Shaping a nanobody against ribosomal RNA small subunit methyltransferase E

The target was ribosomal RNA small subunit methyltransferase E from Actinomycetota, or possibly one domain of it. The binding site spanned strands, helices and loops, mixing many charged side chains with small hydrophobic patches.

Target sequence: MDEVLRRSAAHMLTPDINDPLLSDGAIHHLDRVLRLRAGESVTATNGNGEWRQCLWTGTGLEIAGEIHHEPARDDLEISVVIPKGDRLEWMVQKLVELGVDRIRLLTSERSVVKWDDQRAAKQLDRLRRVAESAIEQSRRIWGCEIVGPKTAREVLPTIPIAEPGGREITEDDRVIAVGPEGGWTAEEVQCAKETISISRQVLRVETAAIAAVTLMAAQR

Starting nanobody (VHH) sequence: EVQLVESGGGLVQPGGSLRLSCAASGFKFLFSSMSWVRQAPGKGLEWIGRIDYQGDTSYNPSLESLVTISRDNSKNTLYLQMNSLRAEDTATYYCARSRTFRFSLQYYGNAYWGQGTTVTVSS

A model of the two together, with the target as the first chain:
Amino acid sequence: MDEVLRRSAAHMLTPDINDPLLSDGAIHHLDRVLRLRAGESVTATNGNGEWRQCLWTGTGLEIAGEIHHEPARDDLEISVVIPKGDRLEWMVQKLVELGVDRIRLLTSERSVVKWDDQRAAKQLDRLRRVAESAIEQSRRIWGCEIVGPKTAREVLPTIPIAEPGGREITEDDRVIAVGPEGGWTAEEVQCAKETISISRQVLRVETAAIAAVTLMAAQR
Amino acid sequence: EVQLVESGGGLVQPGGSLRLSCAASGFKFLFSSMSWVRQAPGKGLEWIGRIDYQGDTSYNPSLESLVTISRDNSKNTLYLQMNSLRAEDTATYYCARSRTFRFSLQYYGNAYWGQGTTVTVSS
């Protein structure tokens, strides 16, 4: 990670890297929450592979450096059955921090959580805001897609699943599907492209997803 | 090196249809999310839509009834089908490798955009 980026007092998403305007909420955050002084370094990113150094002016950002380009790497995807309980936002936050490029939410035969279309749209909007905050906190330059929900049967023929007894992960693995607390059905296992073993221990859904992304990111 | 090459543009009469192609190389197309954008003369970029490798699409609501995005992962090729074309659809059309989220498609580097293919809708 570039030293300017790592040492910045804040990292802010902007739709326009050539004119990095801040929302009123972002200004309030830098001014009142972080209490930055004029002249402190704030990096800006468009979430599309570009970033630059800016300076906090007390009311906005002043461009202070050239545009840097981070080359795109092959996308990493985690497909994960929506965990029961209230850990979904936390899981998304951690997955984004770990550098995943796409989070696909799934339902499966044994999953508990189901959303109608209106609830799904609201949940996706909330999770996208969580992802944006995590991008800023982790100093990411490339954004993260959040999509779904889809049924497992729709996706498993094209991707491997996390399953005990599966093969070891390799550098060619860019996507893994993680099942619900009750596991995959036998029919779902047969439907899947392959099986990959993540851990010998029984993992919670969110733990399995985090471990899978960690292993795939390490192979990059 | 990432390369995106658009083709299939040209002159078409109002009410006509056109299919654009984007040949991709230099990255793993199979696992990438892809987008189409366009730029009418003298105007800014307009997002058309996106597709991921599972076939999930999202479209600009103003264009949703007029366009269809598809992909052929075996050929590393992205497609844009356009129907019922009007003069206002005259533009240069680009494919892009990008991730759709709240700040979609305000990208000023060329590494992930093709040179475009021009569509002119005129009698």
């Amino acid at each position: 990670m570039d030293e300017v980026l790592r040492r910045s007092a804040a990292h802010m998403l902007t739709p326009d890297i050539n004119d990095p305007l801040l929302s009123d909420g972002a200004i309030h955050h830098l001014d009142r929450v972080l209490r930055l002084r004029a002249g402190e370094s704030v990096t800006a990113t468009n979430g599309n592979g570009e970033w630059r150094q800016c300076l906090w002016t007390g009311t906005g950002l002043e461009i202070a450096g050239e545009i840097h380009h981070e080359p795109a790497r092959d996308d990493l995807e985690i497909s994960v059955v929506i965990p029961k309980g209230d850990r979904l936002e936390w899981m998304v936050q951690k997955l984004v921090e770990l550098g995943v490029d796409r989070i696909r939410l799934l339902t499966s035969e044994r999953s508990v959580v189901k959303w109608d279309d209106q609830r799904a749209a609201k949940q996706l909007d909330r999770l996208r805001r969580v992802a944006e905050s995590a991008i800023e906190q982790s100093r990411r330059i490339w954004g993260c897609e959040i999509v779904g929900p889809k049924t497992a049967r729709e996706v498993l023929p094209t991707i491997p699943i996390a399953e005990p007894g599966g093969r070891e992960i390799t550098e060619d693995d860019r996507v893994i599907a993680v099942g619900p607390e009750g596991g995959w059905t036998a029919e779902e296992v047969q439907c899947a492209k392959e099986t990959i073993s993540i851990s010998r221990q029984v993992l919670r859904v969110e733990t399995a997803a985090i471990a899978a992304v960690t292993l795939m990111a390490a192979q990059r | 090196e990432v390369q995106l090459v658009e083709s299939g543009g040209g002159l078409v009469q109002p009410g006509g249809s056109l299919r654009l192609s984007c040949a991709a190389s230099g990255f793993k197309f199979l696992f990438s999310s892809m987008s189409w954008v366009r730029q009418a003369p003298g105007k800014g970029l307009e997002w058309i839509g996106r597709i991921d490798y599972q076939g999930d699409t999202s479209y600009n609501p103003s264009l949703e009834s007029l366009v269809t995005i598809s992909r052929d992962n075996s050929k590393n090729t992205l497609y844009l089908q356009m129907n019922s074309l009007r003069a206002e659809d005259t533009a240069t059309y680009y494919c892009a490798r990008s991730r759709t989220f709240r700040f979609s498609l305000q990208y000023y580097g060329n590494a992930y955009w093709g040179q475009g293919t021009t569509v002119t809708v005129s009698s």

Residues are numbered sequentially along each chain, not by an antibody convention. All structures and effects described here were predicted by computer, and none was measured.

At the start, the binder's CDR1 lay against target D74, R102 and V175, CDR2 faced target E77, R104, E145 and T158, and CDR3 reached target L13, E132 and W142. Each new design was made from the best design so far and compared with it.

1. F31Y changed a CDR1 phenylalanine that rested on target V175 and hydrogen-bonded through its backbone to target R102. The replacement was computed to be favorable and was carried forward. Tyrosine preserved those contacts and also reached target R174, while the backbone of binder S33 gained a hydrogen bond to target D75. A ring with a polar tip probably suited this boundary between hydrophobic and charged surface.

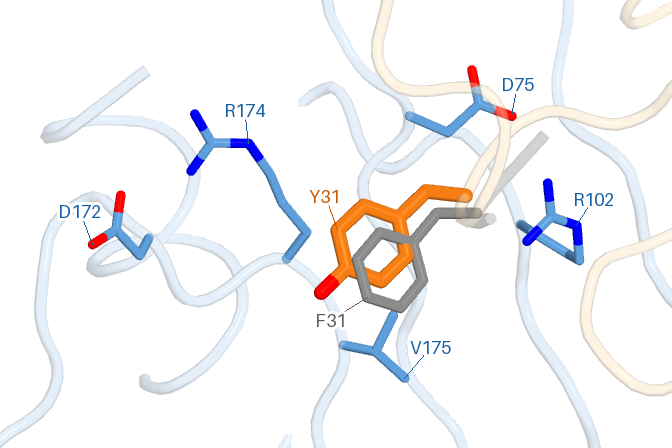
F31Y, with the old side chain in gray, the new one in orange, and target residues including R102, R174 and V175 in blue. These views use one predicted model apiece and draw its polar contacts as dashes; the text follows the consensus of the predictions, so the two can differ.

2. G109N put a side chain on a CDR3 glycine that only grazed target N46, N48 and E50. The result was a large predicted loss, and glycine stayed. The binder could no longer be placed reliably on the target. Glycine may have allowed a bend that this version of the loop needed, though there were no contacts to confirm it.

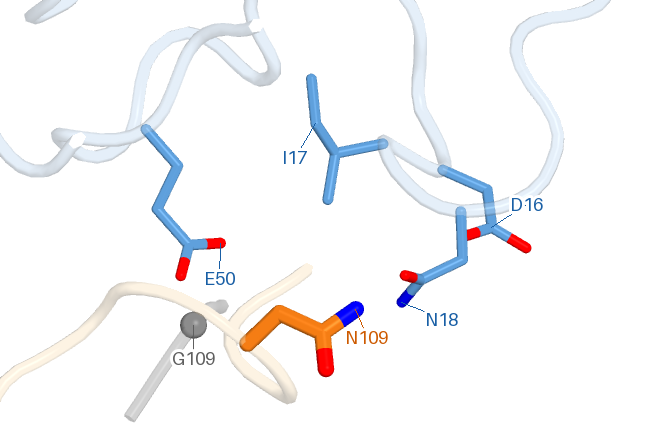
G109N laid onto the earlier design's pose, near target D16, I17, N18 and E50.

3. L30R introduced a positive charge at a CDR1 leucine with no consistent target contact. It was computed to be unfavorable and was dropped. The arginine sat near target K193, the binder shifted, and binder Y31 lost its backbone hydrogen bond to target R102. Repulsion between like charges may have contributed in this pose.

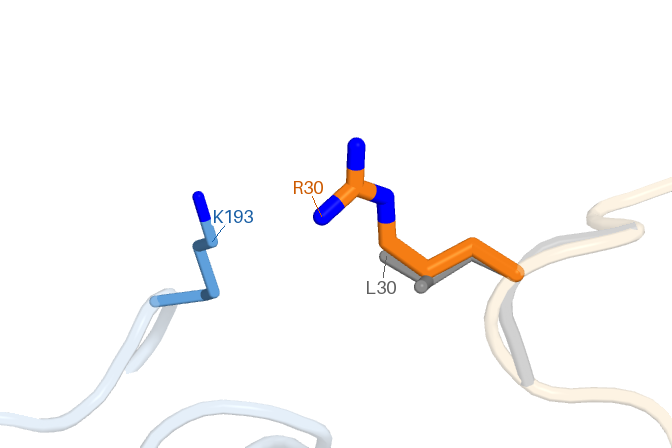
L30R beside target K193, with the old binder laid onto the new pose.

4. T100Q lengthened a CDR3 residue that lightly brushed target N48 and E145. The prediction was essentially unchanged, so threonine remained. Glutamine made only marginal contact with target E145, suggesting that its extra reach found little use in this setting.

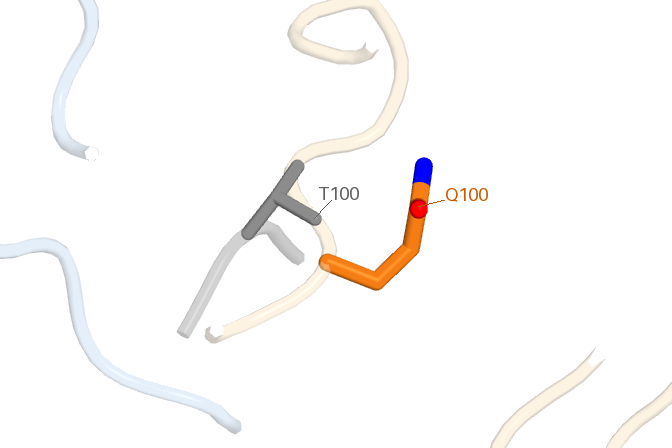
T100Q, with no target residue close enough to be drawn.

5. K28T/Q54F/T100N/Y108F altered all three CDRs. Binder K28 had lain against target D74, near the like charge of R174, while binder Q54 touched target R104 and V155 and hydrogen-bonded to T158. Binder T100 and Y108 had only skimmed the surface around target N48. The combination gave a predicted loss and was set aside. The new F54 spread across target R104, K150, V155 and T158, but binder T28 found no lasting partner, and N100 and F108 stayed peripheral. The pose moved, and binder S33 lost its hydrogen bonds to target D75 and E145. The loss could not be assigned to any one replacement.

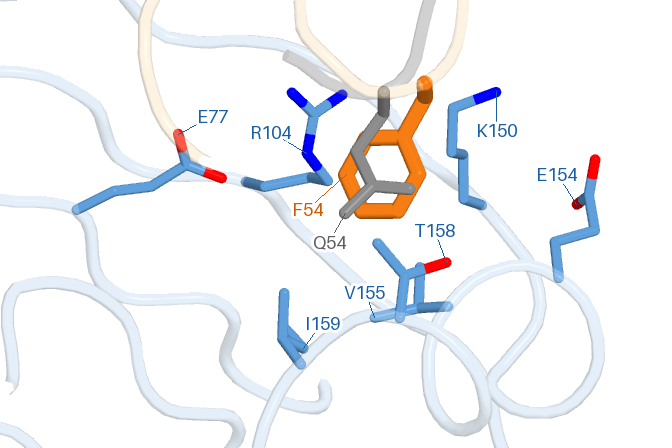
Q54F among target residues including R104, K150, V155 and T158.

6. D52W/D56W/T100K/F101I changed CDR2 and CDR3. Both binder aspartates had formed salt bridges with target R104, and D56 also paired with target K150. Binder T100 had been marginal, while F101 rested on target G143. This design was computed to be strongly unfavorable and was discarded. No dependable binding arrangement emerged. Exchanging acids for bulky rings beside a positive patch was a plausible cause, but the CDR3 replacements may have mattered as much.

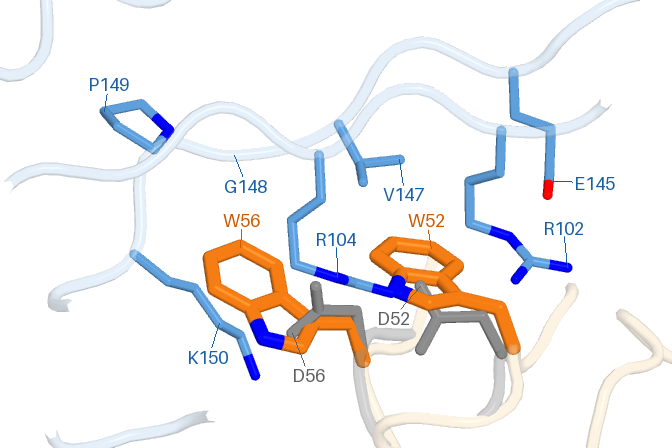
D52W/D56W laid onto the earlier design's pose, near target R102, R104, E145 and K150.

7. Q54F/T100Q/G109N/A111P replaced the CDR2 glutamine that touched target R104, V155 and T158, along with CDR3 residues that only brushed the target around E145, N48 and H69. A predicted gain followed, and all four replacements were carried forward. In a shifted pose, binder F54 lay against target R104, K150, V155, T158 and I159, whose hydrocarbon portions can cradle an aromatic ring. Binder Q100 hydrogen-bonded through its backbone to target E145, and binder R99 and Q106 bonded to the target backbone at G143 and N46, respectively. Neither N109 nor P111 of the binder held a target contact, so they may have acted through loop shape. No single replacement could take the credit. G109N had been a large predicted loss alone, so its effect apparently depended on the residues around it.

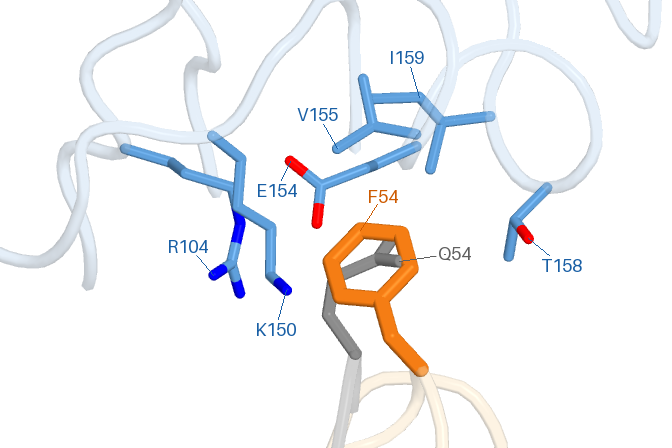
Q54F with target R104, K150, E154, V155, T158 and I159.

8. L30R was tried on this new background, where the leucine still had no stable target contact. The predicted loss was large, and leucine was retained. Arginine found no regular partner either, and binder F54 lost touch with target K150. These contacts did not explain so large an effect, and repulsion from target K193 could not account for both L30R results.

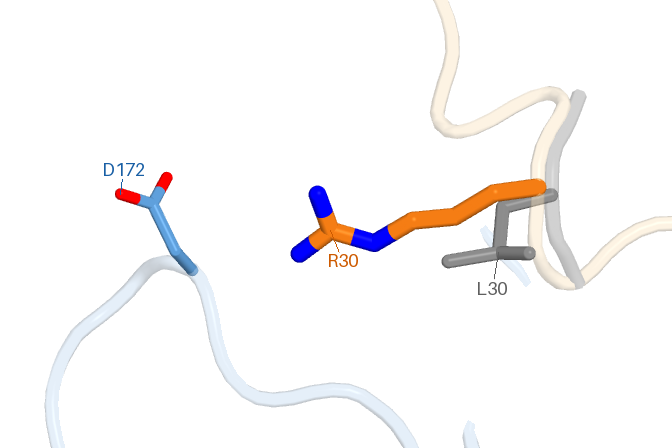
L30R with target D172.

9. K28T shortened a CDR1 lysine that by now formed a salt bridge with target D172, besides resting on target D74 and bonding to it through the binder backbone. The replacement was computed to be favorable and joined the best design so far. Threonine gave up the salt bridge but kept the backbone bond and added a side-chain hydrogen bond to target D74. A short hydroxyl donor probably fitted this acid well, although only in a suitable pose, since the same threonine had not engaged it in design 5.

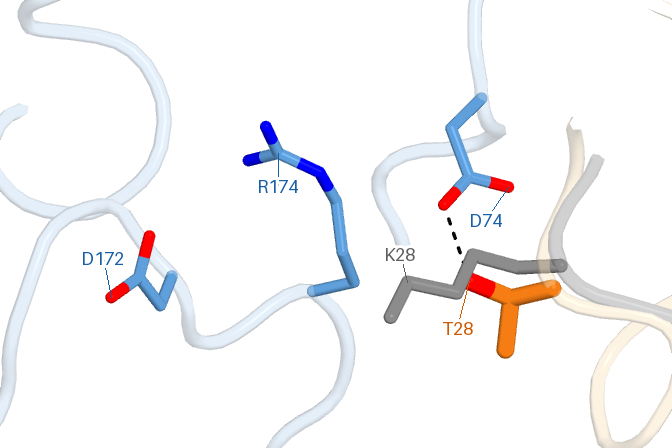
K28T with target D74, D172 and R174.

10. N110F placed an aromatic ring at a CDR3 position in faint contact with target N48 and H69. It brought a large predicted loss and was not kept. Phenylalanine made no persistent contact, while binder R99 lost its hydrogen bond to the backbone of target G47 and binder Y108 lost its bond to target D75. The ring may have disturbed the loop in a way that new salt bridges from R99 did not offset.

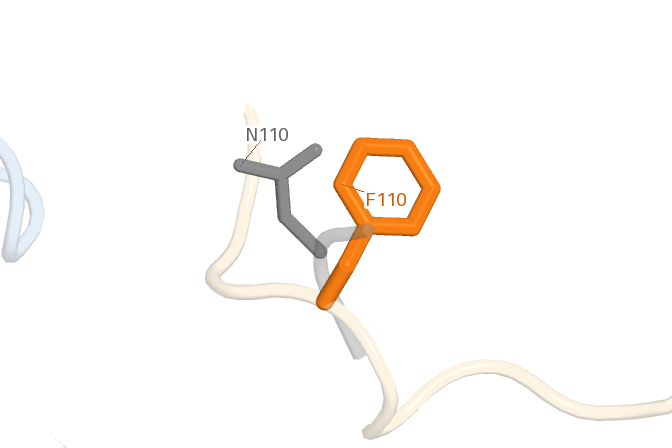
N110F, with the old binder laid onto the new pose and no target residue near enough to draw.

11. Y31H/Q100L/F103L/Y112E involved both central and outlying positions. Binder Y31 had hydrogen-bonded to target R102, T158 and K193 and leaned on V175, and the backbone of binder Q100 had bonded to target E145. Binder F103 only grazed target D125 and R128, and binder Y112 had no steady partner. The set was computed to be highly unfavorable and was rejected. Its position on the target was too uncertain to interpret. Removing the well-connected Y31 was a reasonable suspect, but that change was not tested alone.

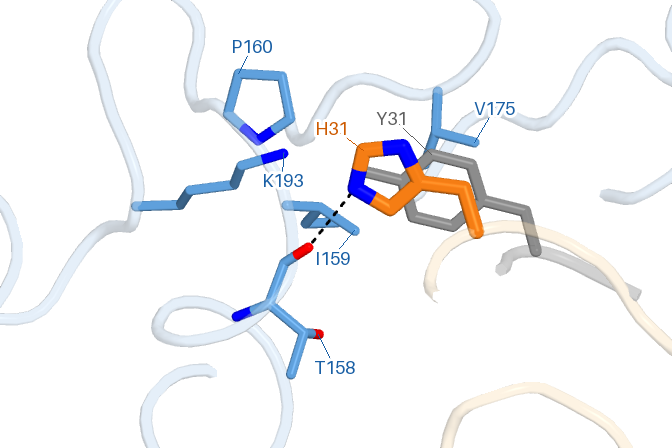
Y31H with target T158, I159, P160, V175 and K193.

12. T28N/Y53V/F103V/Y108D replaced a threonine and three aromatic residues. Binder Y53 had hydrogen-bonded to target E77 and R104 and lain against T158 and I159. Binder T28 and Y108 had bonded to target D74 and D75, respectively, while binder F103 was peripheral. The outcome was a predicted loss, and none was adopted. In the altered pose, binder N28 and V53 scarcely reached the target, V103 and D108 had no lasting contacts, and Y31 lost hydrogen bonds. The loss was probably shared, and an aspartate would be a poor partner for target D75.

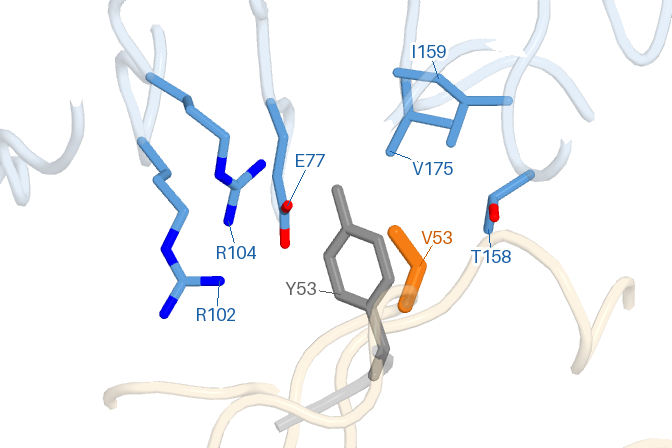
Y53V with target residues including E77, R104, T158 and I159.

13. F27Y/R50I/Y107S/Y112L included the CDR2 arginine that formed a salt bridge with target E145. The backbone of binder Y107 had bonded to target N48, binder F27 had brushed target D74, and binder Y112 had no regular contact. Together they were computed to be unfavorable and were left behind. The pose shifted, and binder I50 no longer engaged the target, while Y27 remained marginal. Binder S107 touched target N48, and binder L112 settled on target A72 and W142. Those contacts may not have repaid the lost salt bridge, though its contribution was not isolated.

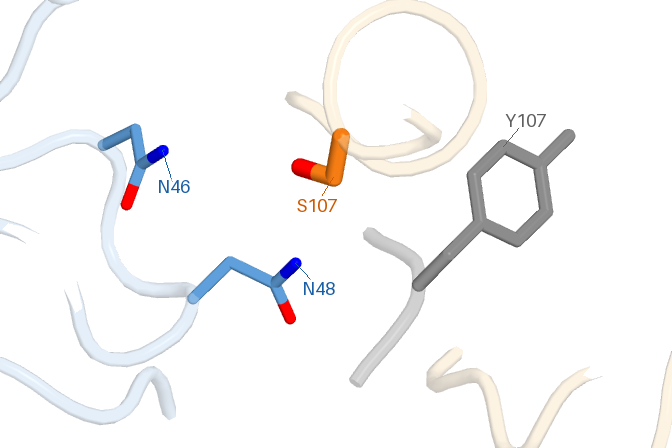
Y107S near target N46 and N48, with the old binder laid onto the new pose.

14. Y53N exchanged the CDR2 tyrosine that bonded to target E77 and R104 and covered T158 and I159. A predicted loss resulted, so tyrosine stayed. Asparagine preserved the hydrogen bonds but not the packing. Together with the valine in design 12, this suggested that the position needed both a broad ring and a polar tip.

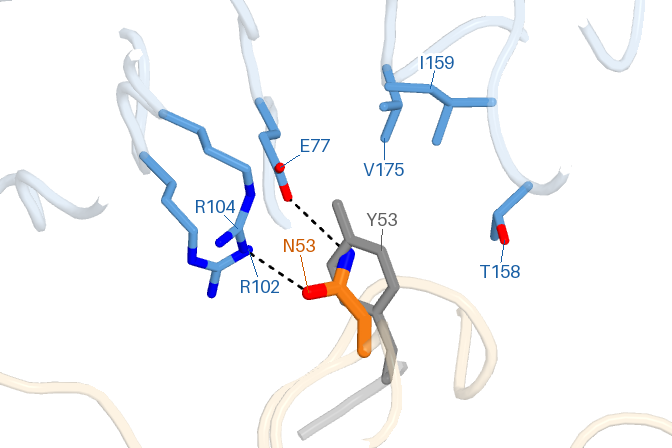
Y53N with target residues including E77, R104, T158 and I159.

15. Q106D put a shorter, charged residue in place of a CDR3 glutamine that hydrogen-bonded to the backbone of target N46 and rested on N48. It was computed to be strongly unfavorable and was dropped. Aspartate hardly reached target N48, the pose moved, and binder R99 lost its bonds to the target backbone at G47 and G143. A carboxylate cannot donate a hydrogen bond as glutamine's amide can, which probably cost the loop an anchor.

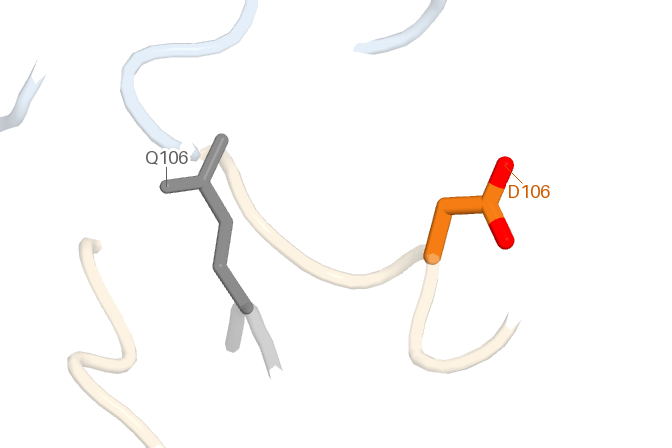
Q106D, with the old binder laid onto the new pose and no target residue within drawing distance.

16. F101A removed a CDR3 ring that nestled against target L13, I135 and G143. This produced a large predicted loss, and phenylalanine was kept. Alanine only skimmed target E145, the binder shifted, and its R99 again let go of the target backbone at G47 and G143. The ring probably filled a hydrophobic patch and steadied the neighboring loop.

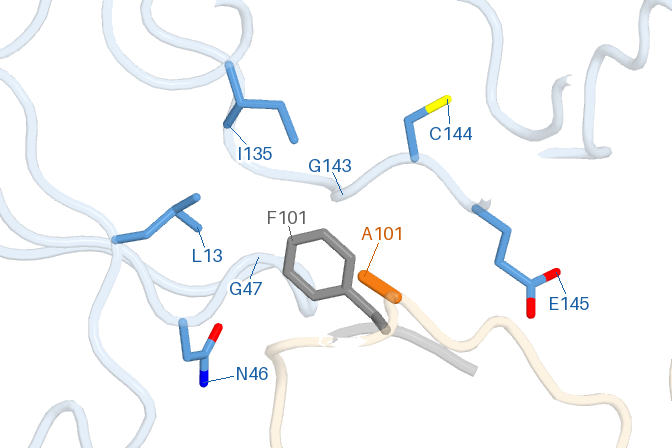
F101A with target residues including L13, I135, G143 and E145.

The best design overall was design 9, carrying K28T/F31Y/Q54F/T100Q/G109N/A111P. It represented a large predicted gain over the start, and its interface was modelled with moderate confidence.

Final sequence: EVQLVESGGGLVQPGGSLRLSCAASGFTFLYSSMSWVRQAPGKGLEWIGRIDYFGDTSYNPSLESLVTISRDNSKNTLYLQMNSLRAEDTATYYCARSRQFRFSLQYYNNPYWGQGTTVTVSS

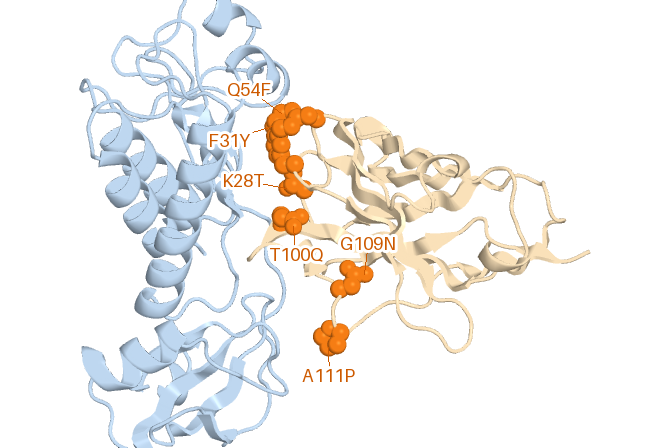
The whole final complex, with the target in pale blue, the binder in pale orange, and side chains that differ from the start as orange spheres.

The predictions favored a binder with aromatic side chains on the target's hydrophobic patches and polar partners around them. Tyrosine suited binder positions 31 and 53, combining packing near target T158 with hydrogen bonds. Phenylalanine suited position 101, against target L13 and I135, and fitted position 54 beside target V155, though its own benefit there was never isolated. Neutral hydrogen-bond donors were preferred at position 28, as threonine facing target D74, and at 106, as glutamine reaching the backbone of target N46. The best design also paired binder R50, D56 and R102 with target E145, K150 and E132, respectively, and held binder R99 against the target backbone.

The predictions argued against shrinking the rings at binder positions 53 and 101, and against arginine at 30, aspartate at 106 or phenylalanine at 110. Asparagine at 109 was tolerated only alongside other replacements, so even positions with little target contact could not be changed freely.